# Changing a minibinder against an HMA domain-containing protein

The target is an HMA domain-containing protein from Acidobacteriaceae.

Target sequence: MFRRKFLQLATLASAGALAPMDALATVKTATYHVKGFSCITCATGLDTMLAKEKGIQSSKSTYPEGLVKVAYDPKQTNERSIVAFITDLGFTVDSNPA

Starting binder sequence: DEEREEREFREFLEKAADIYFRFRRYLRELKARGGASPEALRRVLEKFRRELEKLARRQPDPEAYEAVQFFKQLMYRLREKELRS

Computed backbone of the complex, before any changes:
């Protein structure tokens, strides 16, 4: 019996507000390790820019850890496009260490 | 209060991001028309850089200043890419 996921229960920021769920039925999430953050404002700036991209529902980036969690609609975008956007801005996207 | 300040900062970031994306669109259109000389790229960069600076003067706090420097660096990087191509 493997218990490798128990640390992922730390924060469910479920606000309790029931939004229309049919609009979010296909939302996927991805987490990237990003190098190139020089300040916390840079992380917030990236989130703001990602949120304006087609198919991106939200983004939450952390500094100094460099974790970028993106919620997206797979019918409108994909991980390759998201990574390309981030790298085009000059950041480096690393694979998630296992 | 703190909620108003956070909302105002998010609005500031959205305006700064809009300036960057308008700059990026302008450069792409200029290059497509064959008008992307070094002097033209410099003038366009200066125009949009001044827009960022005007935005920062309306909200003079350390986080807004950092955000403007971030967006300026993105604009400089994009101009440099266009000069090499």
């Amino acid at each position: 019996m493997f218990r490798r996921k128990f640390l992922q229960l730390a924060t469910l920021a479920s606000a309790g507000a029931l939004a229309p769920m049919d609009a979010l039925a296909t939302v996927k999430t991805a987490t990237y390790h990003v190098k190139g953050f020089s300040c916390i404002t840079c992380a917030t700036g990236l989130d703001t820019m990602l949120a304006k991209e087609k198919g991106i529902q939200s983004s939450k980036s952390t500094y100094p850890e460099g974790l970028v969690k993106v919620a997206y609609d797979p019918k409108q975008t994909n991980e390759r496009s998201i990574v390309a956007f981030i790298t085009d801005l000059g950041f480096t996207v690393d694979s998630n260490p296992a | 209060d703190e909620e108003r300040e956070e909302r105002e900062f998010r609005e500031f970031l959205e305006k700064a991001a809009d300036i960057y994306f308008r700059f990026r669109r302008y450069l792409r259109e200029l290059k497509a028309r064959g008008g992307a000389s070094p002097e033209a790229l410099r003038r366009v960069l200066e125009k949009f850089r001044r827009e960022l600076e005007k935005l920062a003067r309306r909200q003079p706090d350390p986080e807004a200043y950092e955000a403007v420097q971030f967006f300026k660096q993105l604009m400089y990087r994009l101009r440099e890419k266009e000069l090499r191509s």

All structures and outcomes are computed rather than measured, with each change judged by how the predicted interface scores.

## Phenylalanine 21 to asparagine, lysine 81 to alanine

Changing the binder's phenylalanine 21 to asparagine and lysine 81 to alanine brings a large predicted loss, so the starting design remains the incumbent, the best so far. Phe21, on helix 1, lies against target Met49, Lys52 and Phe85, while Lys81, on helix 3, only grazes target Asp88. The mutant cannot be placed reliably on the target. Losing the aromatic ring is the likelier cause, although the paired changes cannot be separated.

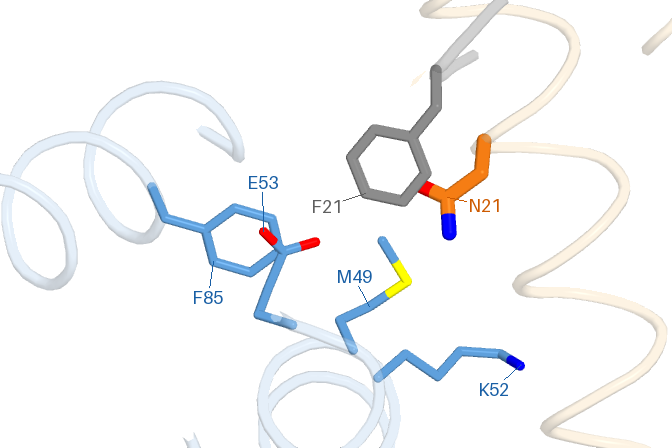
Phenylalanine 21 to asparagine, with the old side chain in gray, the new in orange, and target Met49, Lys52, Glu53 and Phe85 in blue. In every panel, a dashed line is a polar contact in that particular model; a bond that most other predictions lack is treated as absent in the text.

## Arginine 77 to phenylalanine, lysine 81 to asparagine

With arginine 77 to phenylalanine and lysine 81 to asparagine, both on helix 3, the mutant is about level with the incumbent and is not kept. Arg77 meets only target Gly90, whereas Phe77 also reaches Asp88 and Leu89. Position 81 still just brushes target Asp88. A wider contact does not by itself make a better design.

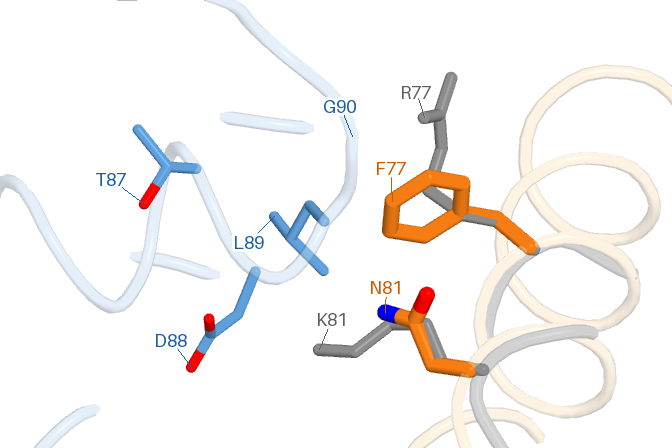
Arginine 77 to phenylalanine and lysine 81 to asparagine near target Asp88, Leu89 and Gly90, with the old binder overlaid on the new pose.

## Leucine 13 to threonine, glutamate 63 to glutamine

The mutant carrying leucine 13 to threonine and glutamate 63 to glutamine is inferior by the score and is dropped. On helix 1, Thr13 keeps leucine's contacts with target Thr44 and Thr48, and binder Phe9 now meets target Thr41 and Thr44. Position 63, on helix 3, stays marginal. The smaller, more polar threonine may cover the same patch less well.

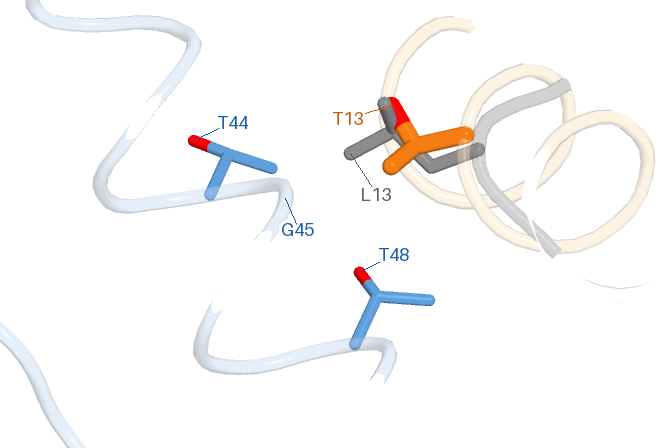
Leucine 13 to threonine beside target Thr44, Gly45 and Thr48.

## Leucine 13 to arginine, phenylalanine 70 to glutamate

A large predicted loss follows leucine 13 to arginine and phenylalanine 70 to glutamate, and the incumbent stands. Phe70, on helix 3, normally covers target Cys42, Gly45, Met49 and Phe91, a mostly nonpolar surface. The mutant has no trustworthy pose. Both changes put a charge where a hydrophobic side chain makes contact, and stripping water from those charges is probably costly.

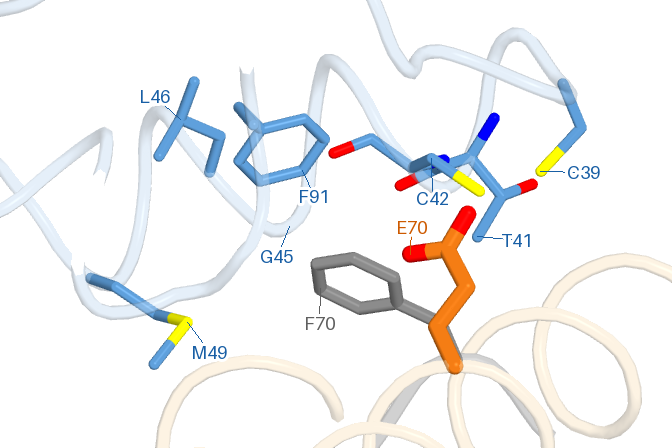
Phenylalanine 70 to glutamate near target Cys42, Gly45, Met49 and Phe91, with the mutant overlaid on the earlier pose.

## Phenylalanine 21 to tyrosine, phenylalanine 71 to isoleucine

Changing phenylalanine 21 to tyrosine and phenylalanine 71 to isoleucine gives a predicted loss, and neither is retained. Tyr21 keeps target Met49 and Lys52 and adds a hydrogen bond to Glu53, but loses Phe85. On helix 3, Ile71 hardly reaches target Met49, where Phe71 rests. The new hydrogen bond apparently does not repay the lost packing.

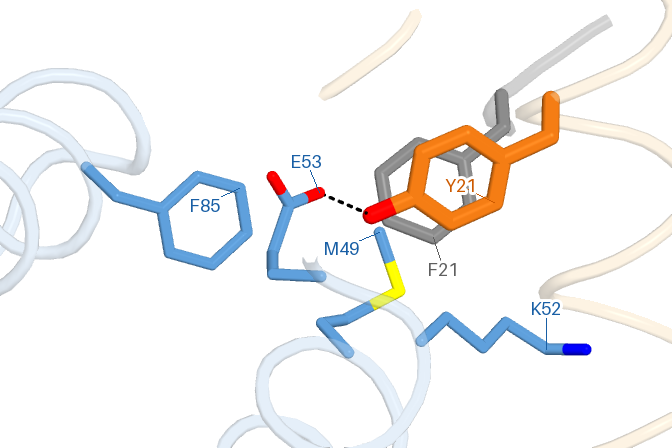
Phenylalanine 21 to tyrosine among target Met49, Lys52, Glu53 and Phe85.

## Leucine 13 to isoleucine, alanine 17 to leucine

Together, leucine 13 to isoleucine and alanine 17 to leucine leave the mutant far inferior by the score, so the incumbent stays. Ala17 sits one helical turn from Leu13, against target Lys52. With no dependable pose, any explanation is tentative: leucine may be too bulky for alanine's space, and isoleucine, which branches nearer the backbone, may fit target Thr44 and Thr48 poorly.

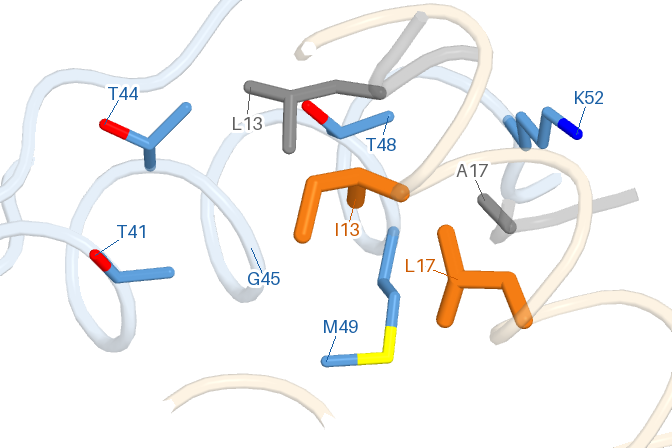
Alanine 17 to leucine and leucine 13 to isoleucine facing target Thr44, Thr48, Met49 and Lys52.

## Alanine 56 to glycine, arginine 77 to tyrosine

Changing alanine 56 to glycine and arginine 77 to tyrosine yields a predicted gain, and this mutant becomes the incumbent. Position 56, on helix 2, has no stable target contact in either form. Tyr77 keeps target Gly90 and adds Leu89, plausibly a good partner for a ring. Yet Phe77 also reaches Leu89 in an earlier mutant that shows no gain, so this contact is at most a partial explanation.

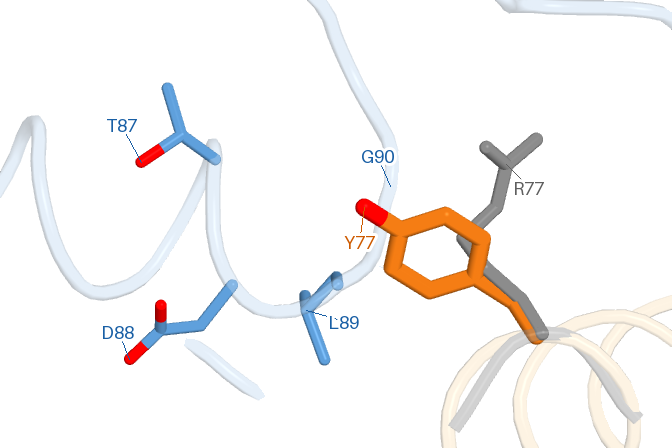
Arginine 77 to tyrosine near target Asp88, Leu89 and Gly90, with the old binder overlaid on the new pose.

## Leucine 13 to phenylalanine, glutamine 73 to alanine

Against the new incumbent, leucine 13 to phenylalanine with glutamine 73 to alanine is far inferior by the score and is discarded. No reliable complex emerges. Gln73, on helix 3, makes no lasting target contact, so suspicion falls on the rigid ring at position 13, which may crowd the target helix around Thr44 and Thr48.

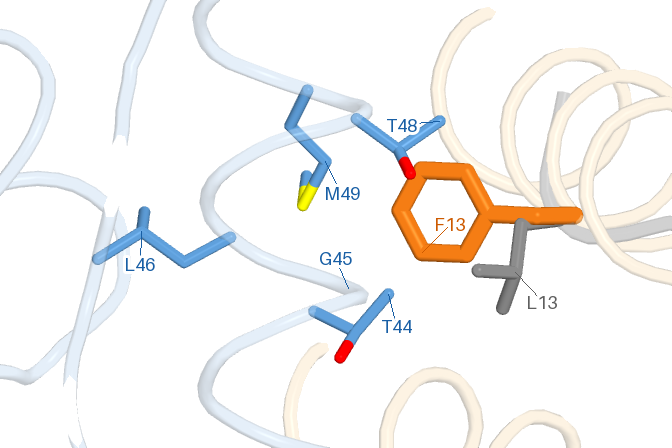
Leucine 13 to phenylalanine near target Thr44, Gly45 and Thr48, with the mutant overlaid on the earlier pose.

## Phenylalanine 21 to methionine, glutamate 63 to aspartate

The pairing of phenylalanine 21 to methionine and glutamate 63 to aspartate produces a predicted loss and is set aside. Met21 holds target Met49 and Phe85 but loses Lys52. Salt bridges appear from binder Asp63 to target Arg3, and from binder Arg24 and Arg28 to target Asp88. These charge pairs seem unable to replace the broad, flat face of phenylalanine.

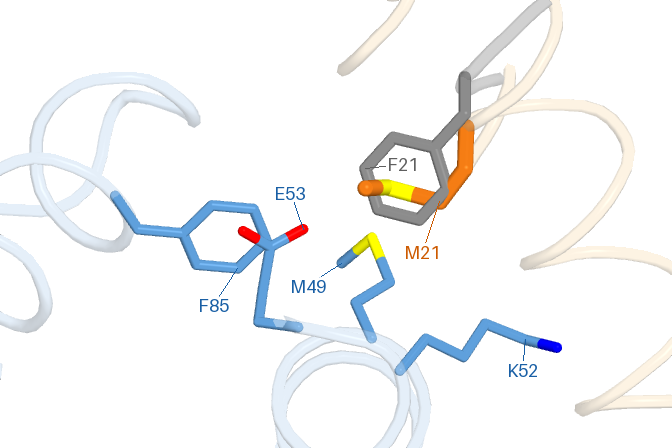
Phenylalanine 21 to methionine among target Met49, Lys52, Glu53 and Phe85.

## Glutamate 14 to asparagine, tyrosine 26 to glutamate

With glutamate 14 to asparagine and tyrosine 26 to glutamate, both on helix 1, the mutant is superior by the score and takes over as incumbent. Glu14 only skims target Thr48 and Lys52. Asn14 settles against that lysine, which also gains a salt bridge with binder Asp18. Position 26 has no consistent target contact before or after. A better arrangement around target Lys52 may explain the result, though neither change is tested alone.

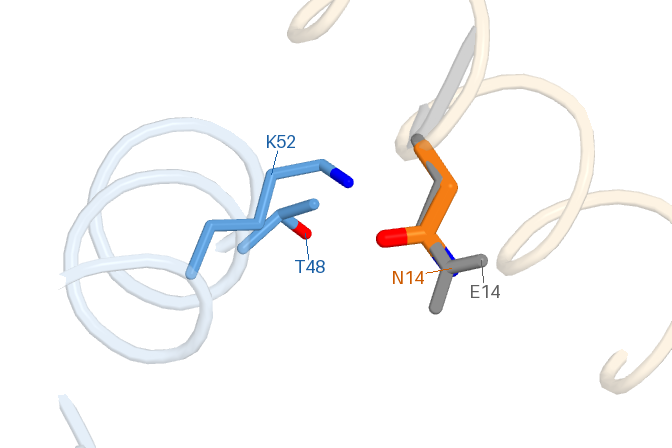
Glutamate 14 to asparagine beside target Thr48 and Lys52.

## Glutamate 3 to serine, phenylalanine 21 to tyrosine

A predicted loss accompanies glutamate 3 to serine and phenylalanine 21 to tyrosine, leaving the incumbent in place. Position 3, early in helix 1, makes no regular target contact. This time Tyr21 keeps target Met49, Lys52 and Phe85, and hydrogen-bonds to Glu53 and the Met49 backbone. The contacts do not explain the loss, but both Tyr21 mutants fall short, suggesting that the hydroxyl is costly to accommodate.

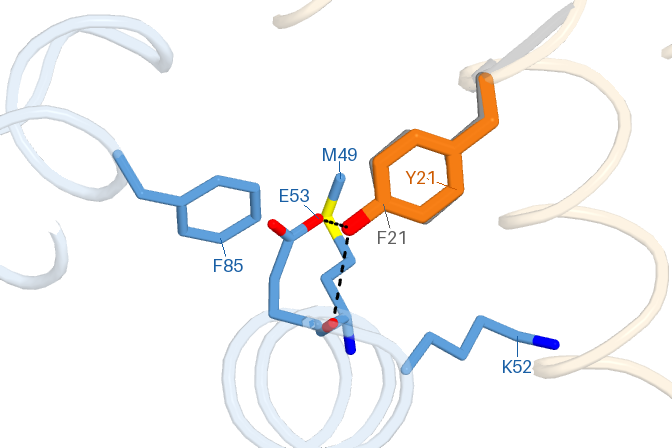
Phenylalanine 21 to tyrosine near target Met49, Lys52, Glu53 and Phe85, with the old binder overlaid on the new pose.

## Phenylalanine 21 to alanine, glutamate 66 to methionine

Changing phenylalanine 21 to alanine and glutamate 66 to methionine causes a large predicted loss, and both are dropped. Ala21 keeps none of the ring's contacts, and binder Asn14 loses target Lys52. On helix 3, Met66 touches target Cys39 and Thr41 but lacks glutamate's hydrogen bond to Thr41. The interface probably suffers at both sites.

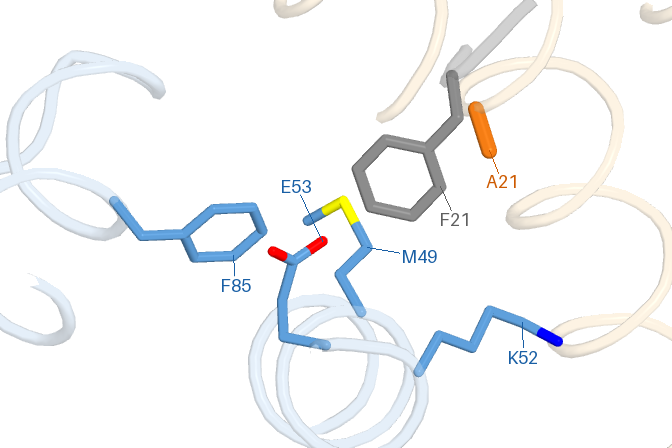
Phenylalanine 21 to alanine with target Met49, Lys52, Glu53 and Phe85.

## Leucine 13 to phenylalanine, leucine 74 to alanine

The mutant with leucine 13 to phenylalanine and leucine 74 to alanine is far inferior by the score and is not kept. Phe13 retains target Thr48 but trades Thr44 for Thr41 and Gly45, while binder Asn14 and Ala17 both leave target Lys52. On helix 3, Ala74 keeps target Leu89 but loses Met49. Added bulk may displace helix 1 while the shorter side chain leaves a gap.

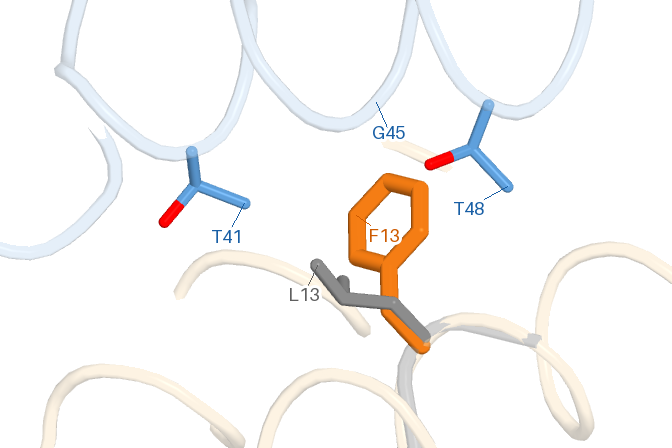
Leucine 13 to phenylalanine near target Thr41, Gly45 and Thr48, with the old binder overlaid on the new pose.

## Leucine 13 to serine, arginine 24 to aspartate

Combining leucine 13 to serine with arginine 24 to aspartate brings a large predicted loss, so the incumbent holds. The mutant's placement is uncertain. Serine offers little of leucine's nonpolar surface to target Thr44 and Thr48. Arg24, on helix 1, lightly touches target Glu53 and Phe85 in the incumbent, and an aspartate there could repel the glutamate.

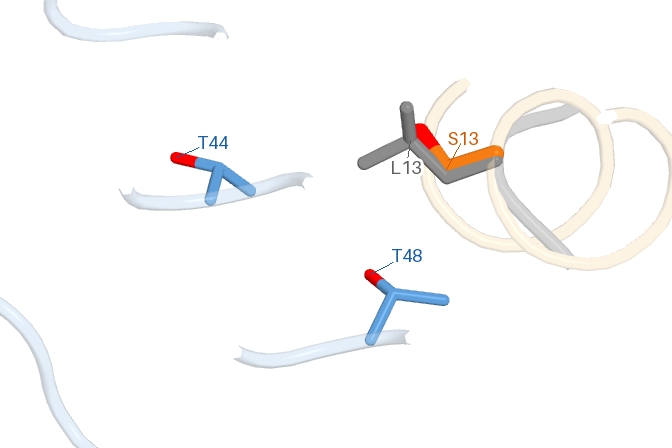
Leucine 13 to serine near target Thr44 and Thr48, with the mutant overlaid on the earlier pose.

## Glutamate 66 to glutamine, leucine 74 to alanine

With glutamate 66 to glutamine and leucine 74 to alanine, the mutant is inferior by the score and is discarded. Gln66 preserves the hydrogen bond to target Thr41, whereas Ala74 loses target Met49 and scarcely reaches Leu89. The shortened side chain is therefore the likelier cause, despite new contacts that include binder Phe70 with target Met49 and binder Lys81 with target Asp88.

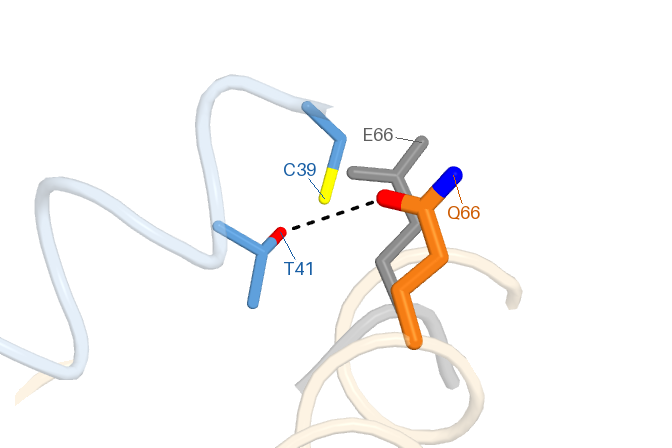
Glutamate 66 to glutamine beside target Cys39 and Thr41.

## Tyrosine 20 to phenylalanine, leucine 74 to arginine

Changing tyrosine 20 to phenylalanine and leucine 74 to arginine gives a predicted gain and a new incumbent. On helix 1, Phe20 keeps tyrosine's contacts with target Met49 and Leu89. Arg74 retains those same partners, adds target Phe91 and hydrogen-bonds to the Leu89 backbone. Binder Phe70 and Lys81 also pick up target Met49 and Asp88, respectively. Arginine's hydrocarbon stem can plausibly stand in for leucine while its tip bonds, though removing the hydroxyl at position 20 may also help.

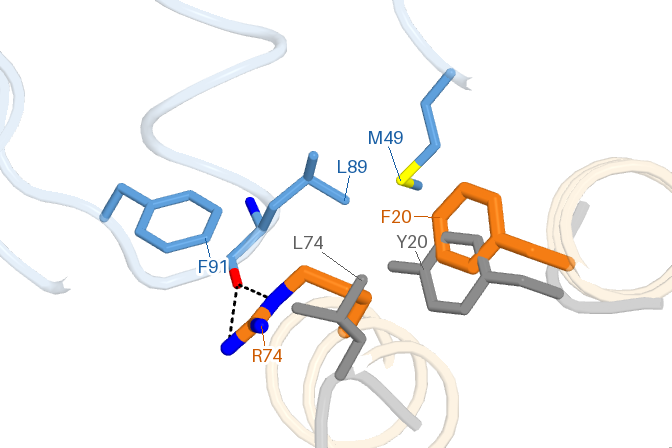
Leucine 74 to arginine and tyrosine 20 to phenylalanine beside target Met49, Leu89 and Phe91.

## Arginine 10 to glutamine, tyrosine 77 to isoleucine

The mutant with arginine 10 to glutamine and tyrosine 77 to isoleucine is essentially tied by the score, and the incumbent remains. On helix 1, Gln10 gains a hydrogen bond to target Thr48, where Arg10 has no settled contact. Ile77 meets target Leu89 and Gly90 as tyrosine does, while binder Arg74 loses target Met49. These differences may be minor or may cancel.

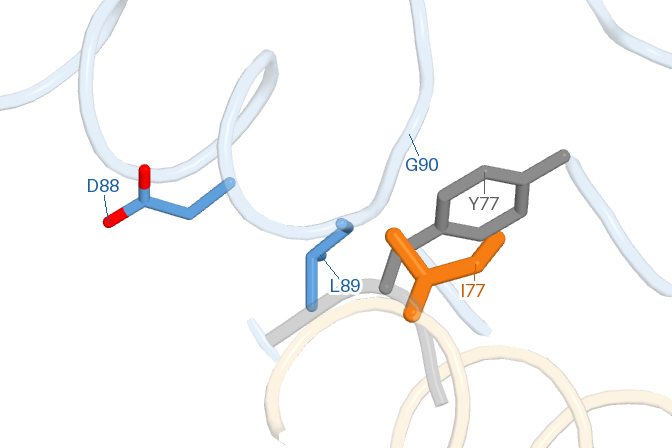
Tyrosine 77 to isoleucine beside target Asp88, Leu89 and Gly90.

## The final design and what the target wants

The best design overall is the mutant that introduces Phe20 and Arg74, and it inherits Asn14, Glu26, Gly56 and Tyr77. It is far superior to the start by the score, and its interface is predicted with confidence.

Final binder sequence: DEEREEREFREFLNKAADIFFRFRRELRELKARGGASPEALRRVLEKFRRELEKLGRRQPDPEAYEAVQFFKQRMYYLREKELRS

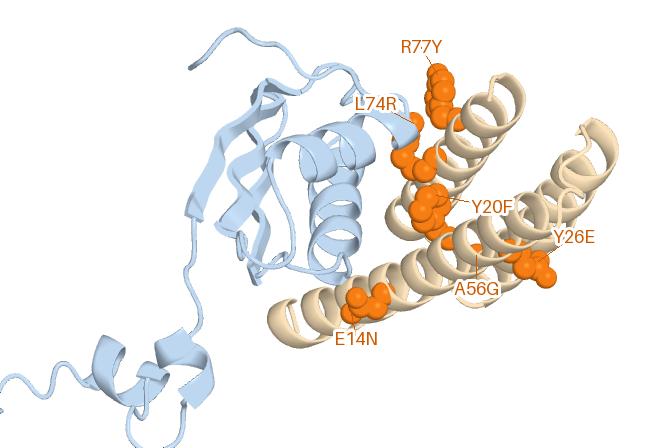
The final complex, with the target in pale blue, the binder in pale orange and side chains that differ from the start as orange spheres.

The predictions favor a binder whose helices 1 and 3 cover the target's nonpolar patch of Met49, Phe85, Leu89 and Phe91. Phenylalanines at binder positions 20, 21, 70 and 71 gather around target Met49. Position 74 appears to need a long side chain, with arginine offering both packing and a backbone hydrogen bond. Position 77 accepts tyrosine or isoleucine against target Leu89 and Gly90. Along the target helix, the favored binder residues are leucine at 13 and a small alanine at 17.

Around this core, the favored design sets binder Asn14 and Asp18 against target Lys52. It also pairs binder Arg24, Glu66 and Lys81 with target Glu53, Thr41 and Asp88, respectively.

The predictions argue against replacing binder Leu13 or Phe21, even with close relatives, and against shortening position 74. They also suggest avoiding bulk at 17 and negative charge at 24 or 70, although each of those warnings rests on one mutant that also changes Leu13. Since every mutant carries two changes, all such assignments are inferences. The recurring pattern is that new hydrogen bonds and salt bridges accompany a predicted gain only when the nonpolar packing is preserved.